# Edits to a nanobody directed at glutathione peroxidase

The target was glutathione peroxidase from leotiomyceta.

Target sequence: MAACKESPFYNFKVLDRNGREYPLSSTKGKVVLVVNTASKCSFTAQYQGLEDIYRQLREQYEEGFVILGFPCNQFLRQEPGSNDEIQSFCQLNYGVTFPVLAKVNVNGGQTAPIYRWLKKQKRESLGCRRITWNFTKFVIDRHGRVRSRWSPTRKPENLEAHLVELLKEH

Starting nanobody, numbered sequentially along the chain: EVQLVESGGGLVQPGGSLTLSCAASGFTFIDYIMAWYRQAPGKKRELVAGIPSPGYTTYMDSVKGRFTISRDNAKNSVYLQMNSLRAEDTAVYYCAADYLDDSDIEYWGQGTLVTVSS

Structure prediction before any mutation:
């Protein structure tokens, strides 16, 4: 018989921009939007929509919502910079205030364990498990369950109703 | 054996148009990001446009609005429509394939020369 256990989401090791552990346990009870990001993509302007919805939902739900940005260089090397350069880019160009973490791989043999797990939880709409491009989104509910995965073309502002629905759950 | 075979290059006047084609074989085409790179004499090779199998596109700034990348997954082919060509677009254009799980461009074509001159 299996013991009751909390979601694996909270136990993955991820690093902040300084190479220090970002404690995913701090996201317990929160709706989390996970996005793989890049600075040199046609979708990079989505940082504006991400920051807008971050501020809006934090105003309404305070600490109940967090966005985690995972920079990734695997899609035509569109995120080549250091973690410091990535942070400067996000702040200077888009005023980003949500956590942008250390660069990771999302596909292949060196996939970060969190992304290996996320991909097993949800496929893209065409059935593909692999991350297919920059700005793929995963939505995690207040209990660490992956509720949805959205293609890069889904603008952040168009996720608001779904995020609010999950924020209202308990 | 993997092959990326470019075609469609040539001499064109400023303001003209060309369509580059790349036929791919020897690998599972839908698992790859397809891209066009270019290299002018004395310059480093640079990304022009990219397109993963779902069809999202990315372009370098200087070609946005003038160039269009597309792919036909049924024909294992990728295309670059180049409109409003300028002298600075003169380069050898390379078809490239990048596997989703890593690192460097895995396959390169031989290149096709585009010369824009009056």
């Amino acid at each position: 018989m299996a013991a009751c256990k909390e979601s694996p989401f909270y136990n993955f090791k991820v690093l902040d921009r300084n190479g220090r552990e970002y404690p995913l346990s701090s996201t317990k009870g929160k709706v989390v939007l996970v996005v793989n990001t890049a600075s040199k993509c046609s979708f990079t302007a989505q940082y504006q929509g991400l920051e807008d919805i971050y501020r809006q939902l934090r105003e309404q739900y305070e600490e109940g919502f967090v966005i985690l940005g995972f920079p990734c260089n695997q899609f035509l090397r569109q995120e080549p910079g250091s973690n410091d350069e990535i942070q400067s880019f996000c702040q200077l160009n888009y005023g980003v205030t949500f956590p942008v973490l250390a660069k990771v791989n999302v596909n292949g043999g060196q996939t970060a364990p969190i992304y290996r797990w996320l991909k097993k939880q949800k496929r893209e709409s065409l059935g593909c498990r692999r991350i297919t491009w920059n700005f793929t989104k995963f939505v995690i509910d207040r209990h660490g369950r992956v509720r949805s995965r959205w293609s890069p073309t889904r603008k952040p502002e168009n996720l608001e109703a779904h995020l609010v629905e999950l924020l209202k759950e308990h | 054996e993997v092959q990326l075979v470019e075609s469609g290059g040539g001499l064109v006047q400023p303001g003209g148009s060309l369509t580059l084609s790349c036929a791919a074989s020897g690998f599972t085409f839908i698992d790859y990001i397809m891209a066009w790179y270019r290299q002018a004499p004395g310059k480093k090779r640079e990304l022009v446009a990219g397109i993963p199998s779902p069809g999202y596109t990315t372009y370098m700034d200087s070609v946005k609005g003038r160039f269009t990348i597309s792919r036909d997954n049924a024909k294992n082919s990728v295309y670059l429509q180049m409109n409003s060509l300028r002298a600075e677009d003169t380069a050898v254009y390379y078809c490239a394939a990048d596997y989703l799980d890593d690192s460097d461009i895995e396959y390169w074509g031989q290149g096709t020369l585009v010369t824009v001159s009056s």

All structures and effects described here were predicted by models, and none was tested in the laboratory.

## 1. G55D

Binder G55, in CDR2, had no lasting contact with the target. The G55D mutant scored below the starting design, which remained the current lead. It could not be placed reliably on the target, so contacts offered no explanation, although the loop may have needed the backbone freedom of glycine.

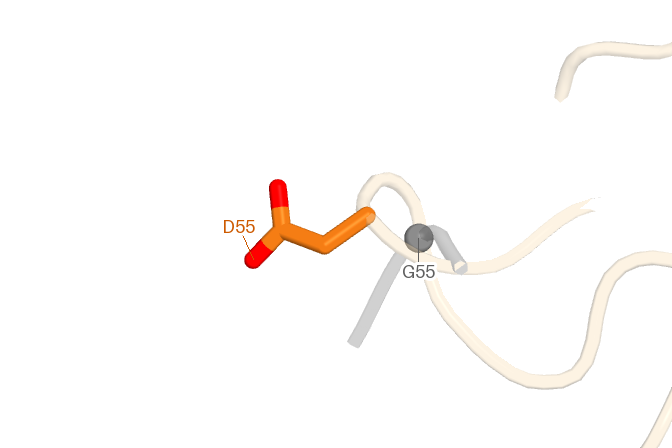
The binder's G55D edit, with the old residue in gray and the new in orange; target residues, blue in close-ups, are too distant to appear. Throughout, dashed lines are the polar contacts of just the one model drawn; the description keeps to bonds found in a majority of the models.

## 2. G50K and Y59W

In CDR2, G50 grazed target L76 and Y59 grazed target S42. Together, G50K and Y59W were predicted to be deleterious. No dependable binding geometry emerged. A long, charged lysine may have fitted poorly beside target L76, but neither edit was examined alone.

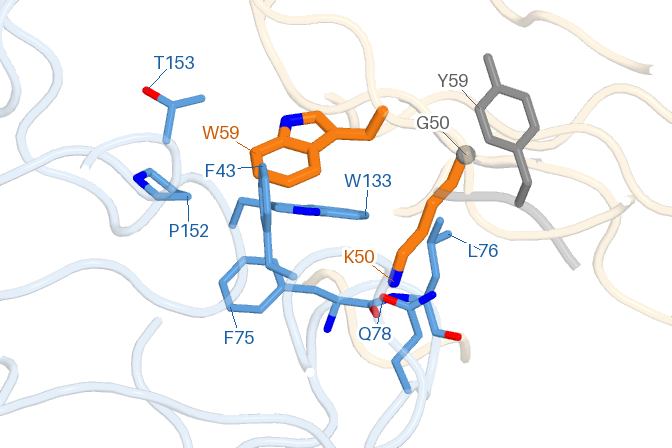
The G50K and Y59W mutant laid onto the earlier design's pose, with target residues including F43, L76, Q78 and W133.

## 3. P52L

P52L replaced a CDR2 proline that rested against target W133. Predicted affinity decreased, and the mutant's position on the target was uncertain. Since leucine is also hydrophobic, the compact shape or rigidity of proline probably mattered.

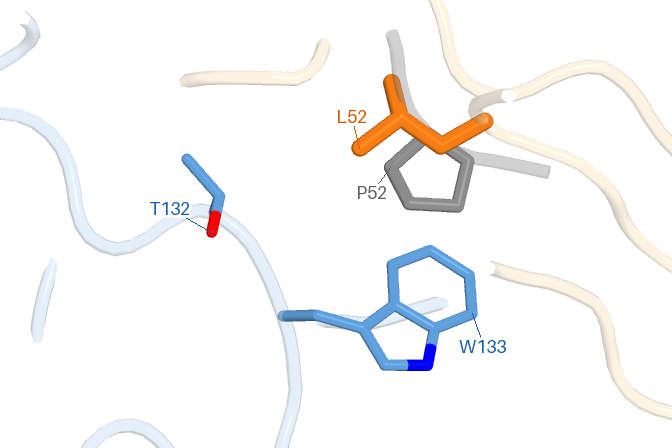
The P52L edit beside target T132 and W133.

## 4. P52N and Y99D

P52N removed the same partner of target W133, while Y99D replaced a CDR3 tyrosine hydrogen-bonded to target R130. This mutant scored below the current lead and gave no trustworthy model of the complex. The result was consistent with a need for proline, though Y99D could also have contributed.

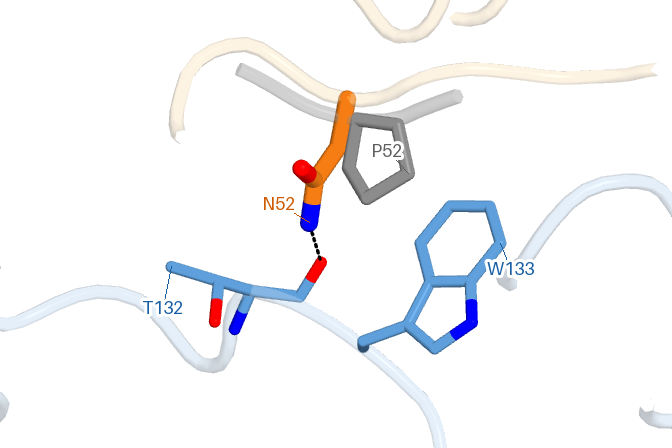
The P52N edit with target T132 and W133.

## 5. T58D

T58, in CDR2, lay against target Q78 and W133 and hydrogen-bonded to target Q78 and to both the backbone and side chain of S42. T58D was predicted to be beneficial, and the mutant became the current lead.

Aspartate kept those hydrogen bonds and the W133 contact, and now packed against target C41 and S42 in place of Q78. The backbone of binder Y59 also gained a hydrogen bond to target S42. A short carboxylate, being a strong hydrogen-bond acceptor, plausibly suited this cluster of donors.

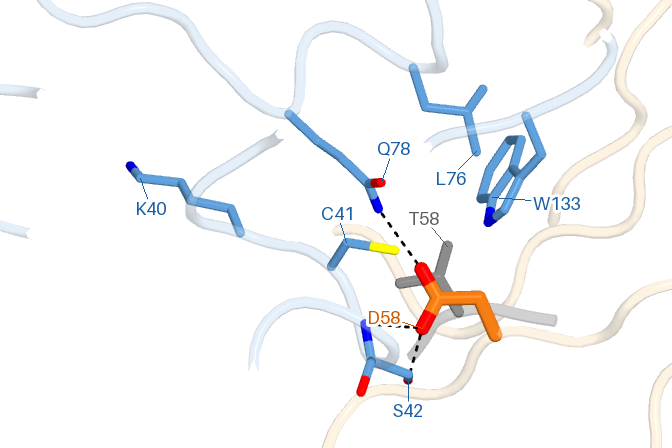
The T58D edit among target residues including C41, S42, Q78 and W133.

## 6. D58H

D58H put an imidazole ring where aspartate had met target C41, S42, Q78 and W133. Predicted affinity decreased sharply, and D58 was retained. Histidine still hydrogen-bonded to target S42 and Q78, but packed against Q78 instead of W133. Keeping the same polar partners was apparently insufficient; the extra bulk, lost charge or lost tryptophan contact may have been costly.

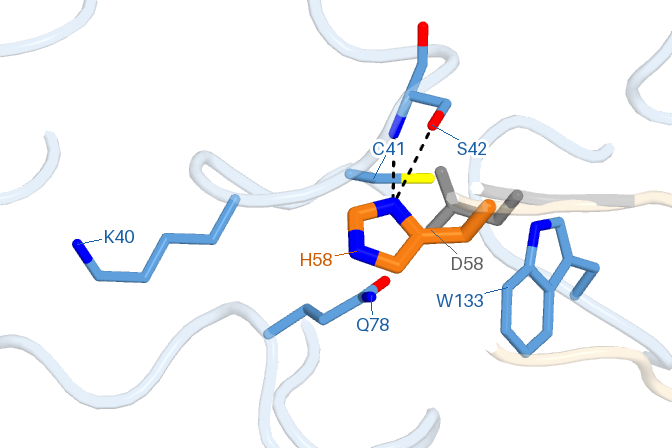
The D58H edit with target K40, C41, S42, Q78 and W133.

## 7. A35M and P54Y

A35 in CDR1 touched target L76, and P54 in CDR2 touched target T132. Combining A35M with P54Y was predicted to be severely damaging. The mutant lacked a well-defined placement. Both edits added bulk and could have crowded the interface, but their effects could not be separated.

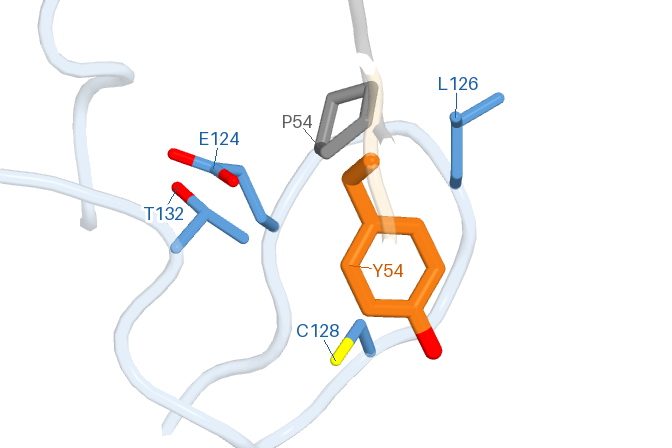
The P54Y edit near target E124, L126, C128 and T132.

## 8. S103A

S103A removed the hydroxyl from a CDR3 serine that made no consistent target contact in the current lead. The edit was predicted to be neutral and was not carried forward. Alanine touched target N73 and hydrogen-bonded through its backbone to target R77. Such a bond needs no particular side chain, which may explain why the hydroxyl was dispensable.

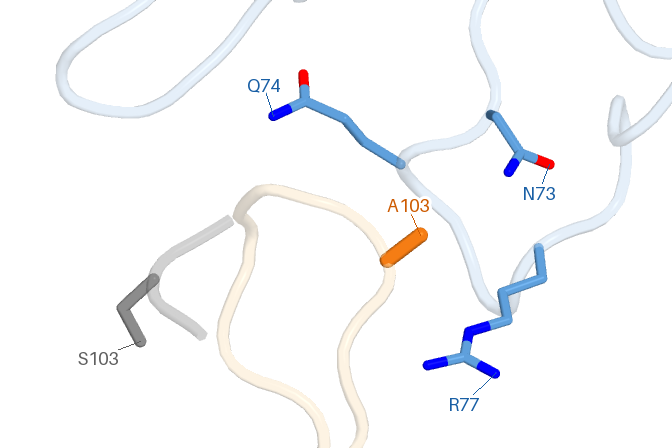
The S103A edit, with the old binder laid onto the new pose, beside target N73, Q74 and R77.

## 9. Y56L and E106M

Y56, in CDR2, hydrogen-bonded to target E124 and lay across target W133, S151, P152 and T153, whereas E106 in CDR3 had no regular partner. With Y56L and E106M, predicted affinity increased, and both edits passed into the current lead.

Leucine nestled against target F43, W133 and P152, and methionine reached target R77. The bond to E124 disappeared, as did the contacts of binder P54 with target T132 and binder Y59 with target S42. Leucine may have fitted the hydrophobic patch better, or methionine may have added useful packing; neither edit could be credited alone.

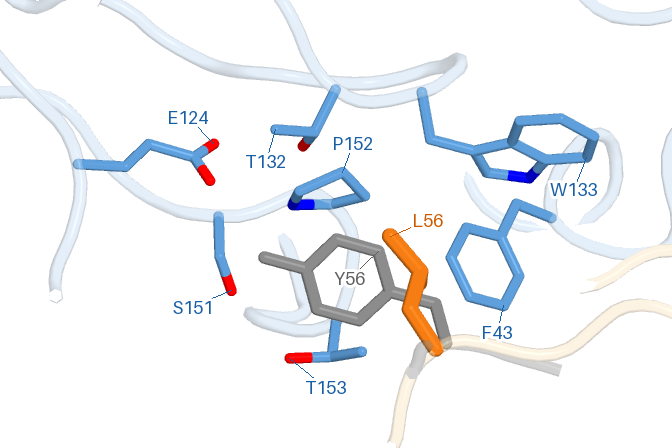
The Y56L edit among target residues including F43, E124, W133 and P152.

## 10. D98N

D98, in CDR3, packed against target L76, hydrogen-bonded to its backbone and formed a salt bridge with target R77. The D98N mutant scored above the current lead and replaced it.

Asparagine retained only the packing against L76, so the contacts did not account for the gain. Possibly a neutral amide was less costly to bury beside a hydrophobic residue than a carboxylate.

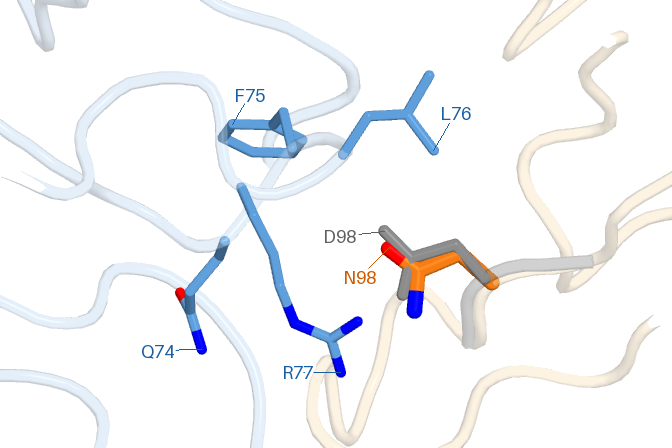
The D98N edit beside target Q74, F75, L76 and R77.

## 11. L100Q and D104Q

Within CDR3, L100 leaned on target F75 and R130, while D104 only brushed target R77. L100Q and D104Q were jointly predicted to be deleterious and were not kept.

Binder Q100 packed against and hydrogen-bonded to target R130 but lost F75, and the backbone of binder Q104 bonded to target R77. Binder L56, N98 and D101 also gained contacts. Losing hydrophobic packing against F75 may have outweighed these additions, although D104Q could have shared responsibility.

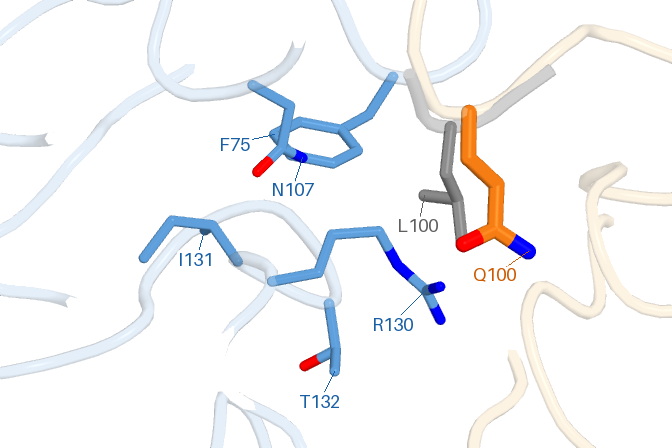
The L100Q edit with target residues including F75, N107 and R130.

## 12. G55N and D101H

Binder G55 made only glancing contact with target T153, and D101 in CDR3 formed a salt bridge with target R130. The mutant carrying G55N and D101H scored below the current lead.

N55 found no stable partner, while H101 packed against and hydrogen-bonded to target R130 without a salt bridge. Binder N98 gained a bond to the backbone of target L76. The loss of either the charge pair or the flexible glycine could have explained the decline.

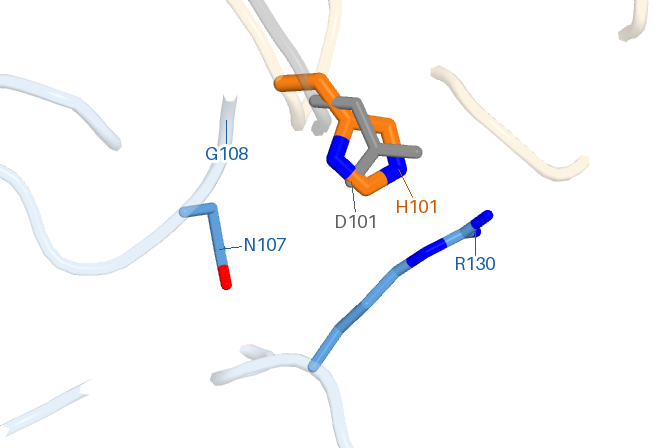
The D101H edit near target N107, G108 and R130.

## 13. D58E

D58E lengthened by one methylene the acid that touched target C41 and W133 and hydrogen-bonded to target S42 and Q78. Predicted affinity decreased, so aspartate stayed.

Glutamate still bonded to Q78 and the S42 backbone, but no longer to the S42 side chain. New contacts at binder L56, N98 and D104 did not compensate. Because the charge was unchanged, the reach of the carboxylate probably made the difference.

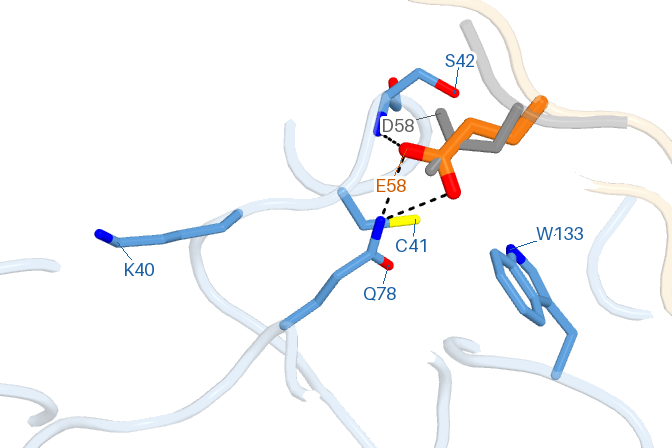
The D58E edit with target K40, C41, S42, Q78 and W133.

## 14. D101W

D101W exchanged the aspartate paired with target R130 for a large aromatic residue. The mutant scored far below the current lead. Tryptophan lay against target G108 and R130, but the arginine lost its salt bridges to both binder position 101 and binder D31. As with the histidine mutant, packing seemed a poor substitute for complementary charge.

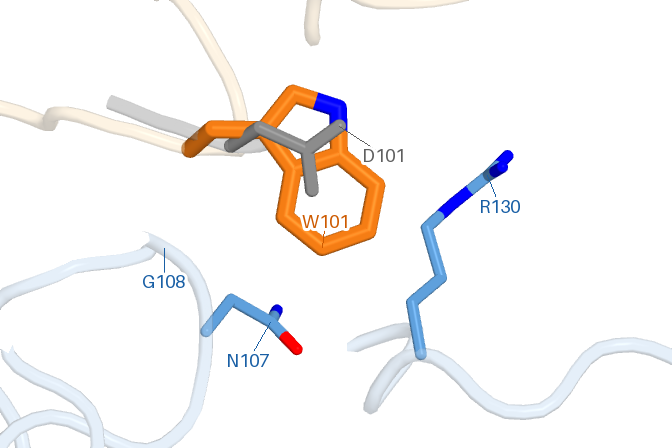
The D101W edit beside target N107, G108 and R130.

## 15. I33F

I33, in CDR1, contacted target F75, L76 and W133 at once. I33F was predicted to be strongly damaging and was not retained. No reliable bound arrangement was obtained, but the rigid phenyl ring was plausibly too large for the space between these residues.

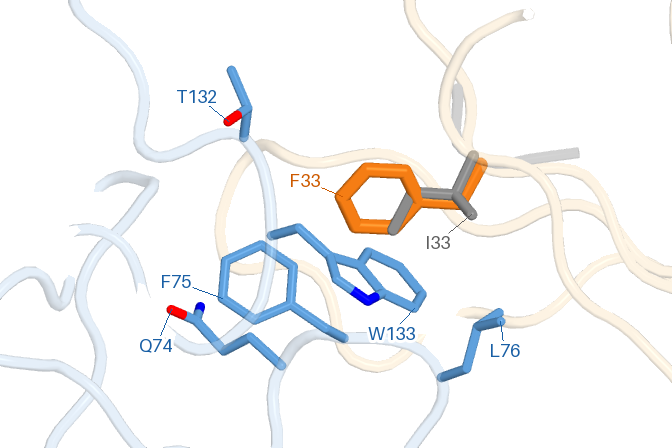
The I33F edit among target Q74, F75, L76, T132 and W133.

## The final design and what the predictions favored

The best design was the mutant from trial 10, which carried Y56L, T58D, D98N and E106M. It scored far above the starting nanobody, and its interface was modelled with confidence.

Final sequence: EVQLVESGGGLVQPGGSLTLSCAASGFTFIDYIMAWYRQAPGKKRELVAGIPSPGLTDYMDSVKGRFTISRDNAKNSVYLQMNSLRAEDTAVYYCAANYLDDSDIMYWGQGTLVTVSS

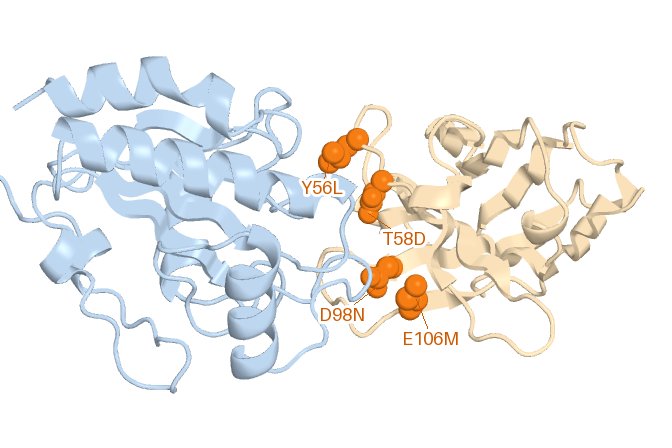
The whole final complex, with the target in pale blue, the binder in pale orange and the side chains that differ from the start as orange spheres.

The predictions favored small to medium nonpolar side chains over the target's hydrophobic surface. Binder I33 spanned target F75, L76 and W133, supported by binder A35 and L47 at L76, P52 at W133 and L100 at F75. Binder L56 covered target F43, W133 and P152, although it arrived together with M106, which had no steady contact in the final model.

Polar preferences depended on the site. At binder position 58, facing target S42 and Q78, aspartate scored above threonine, glutamate and histidine. Binder D31 and D101 supplied negative charge to target R130, whereas position 98, beside target L76, favored a neutral amide even at the cost of a salt bridge.

The predictions argued against bulky aromatics at binder positions 33 and 101, longer side chains at 58, and replacement of P52 or G55. Less certainly, because the edits came in pairs, they also disfavored added bulk at 35, 50, 54 and 59 and a polar residue at 100. Matching size and charge to each site appeared to matter more than adding contacts.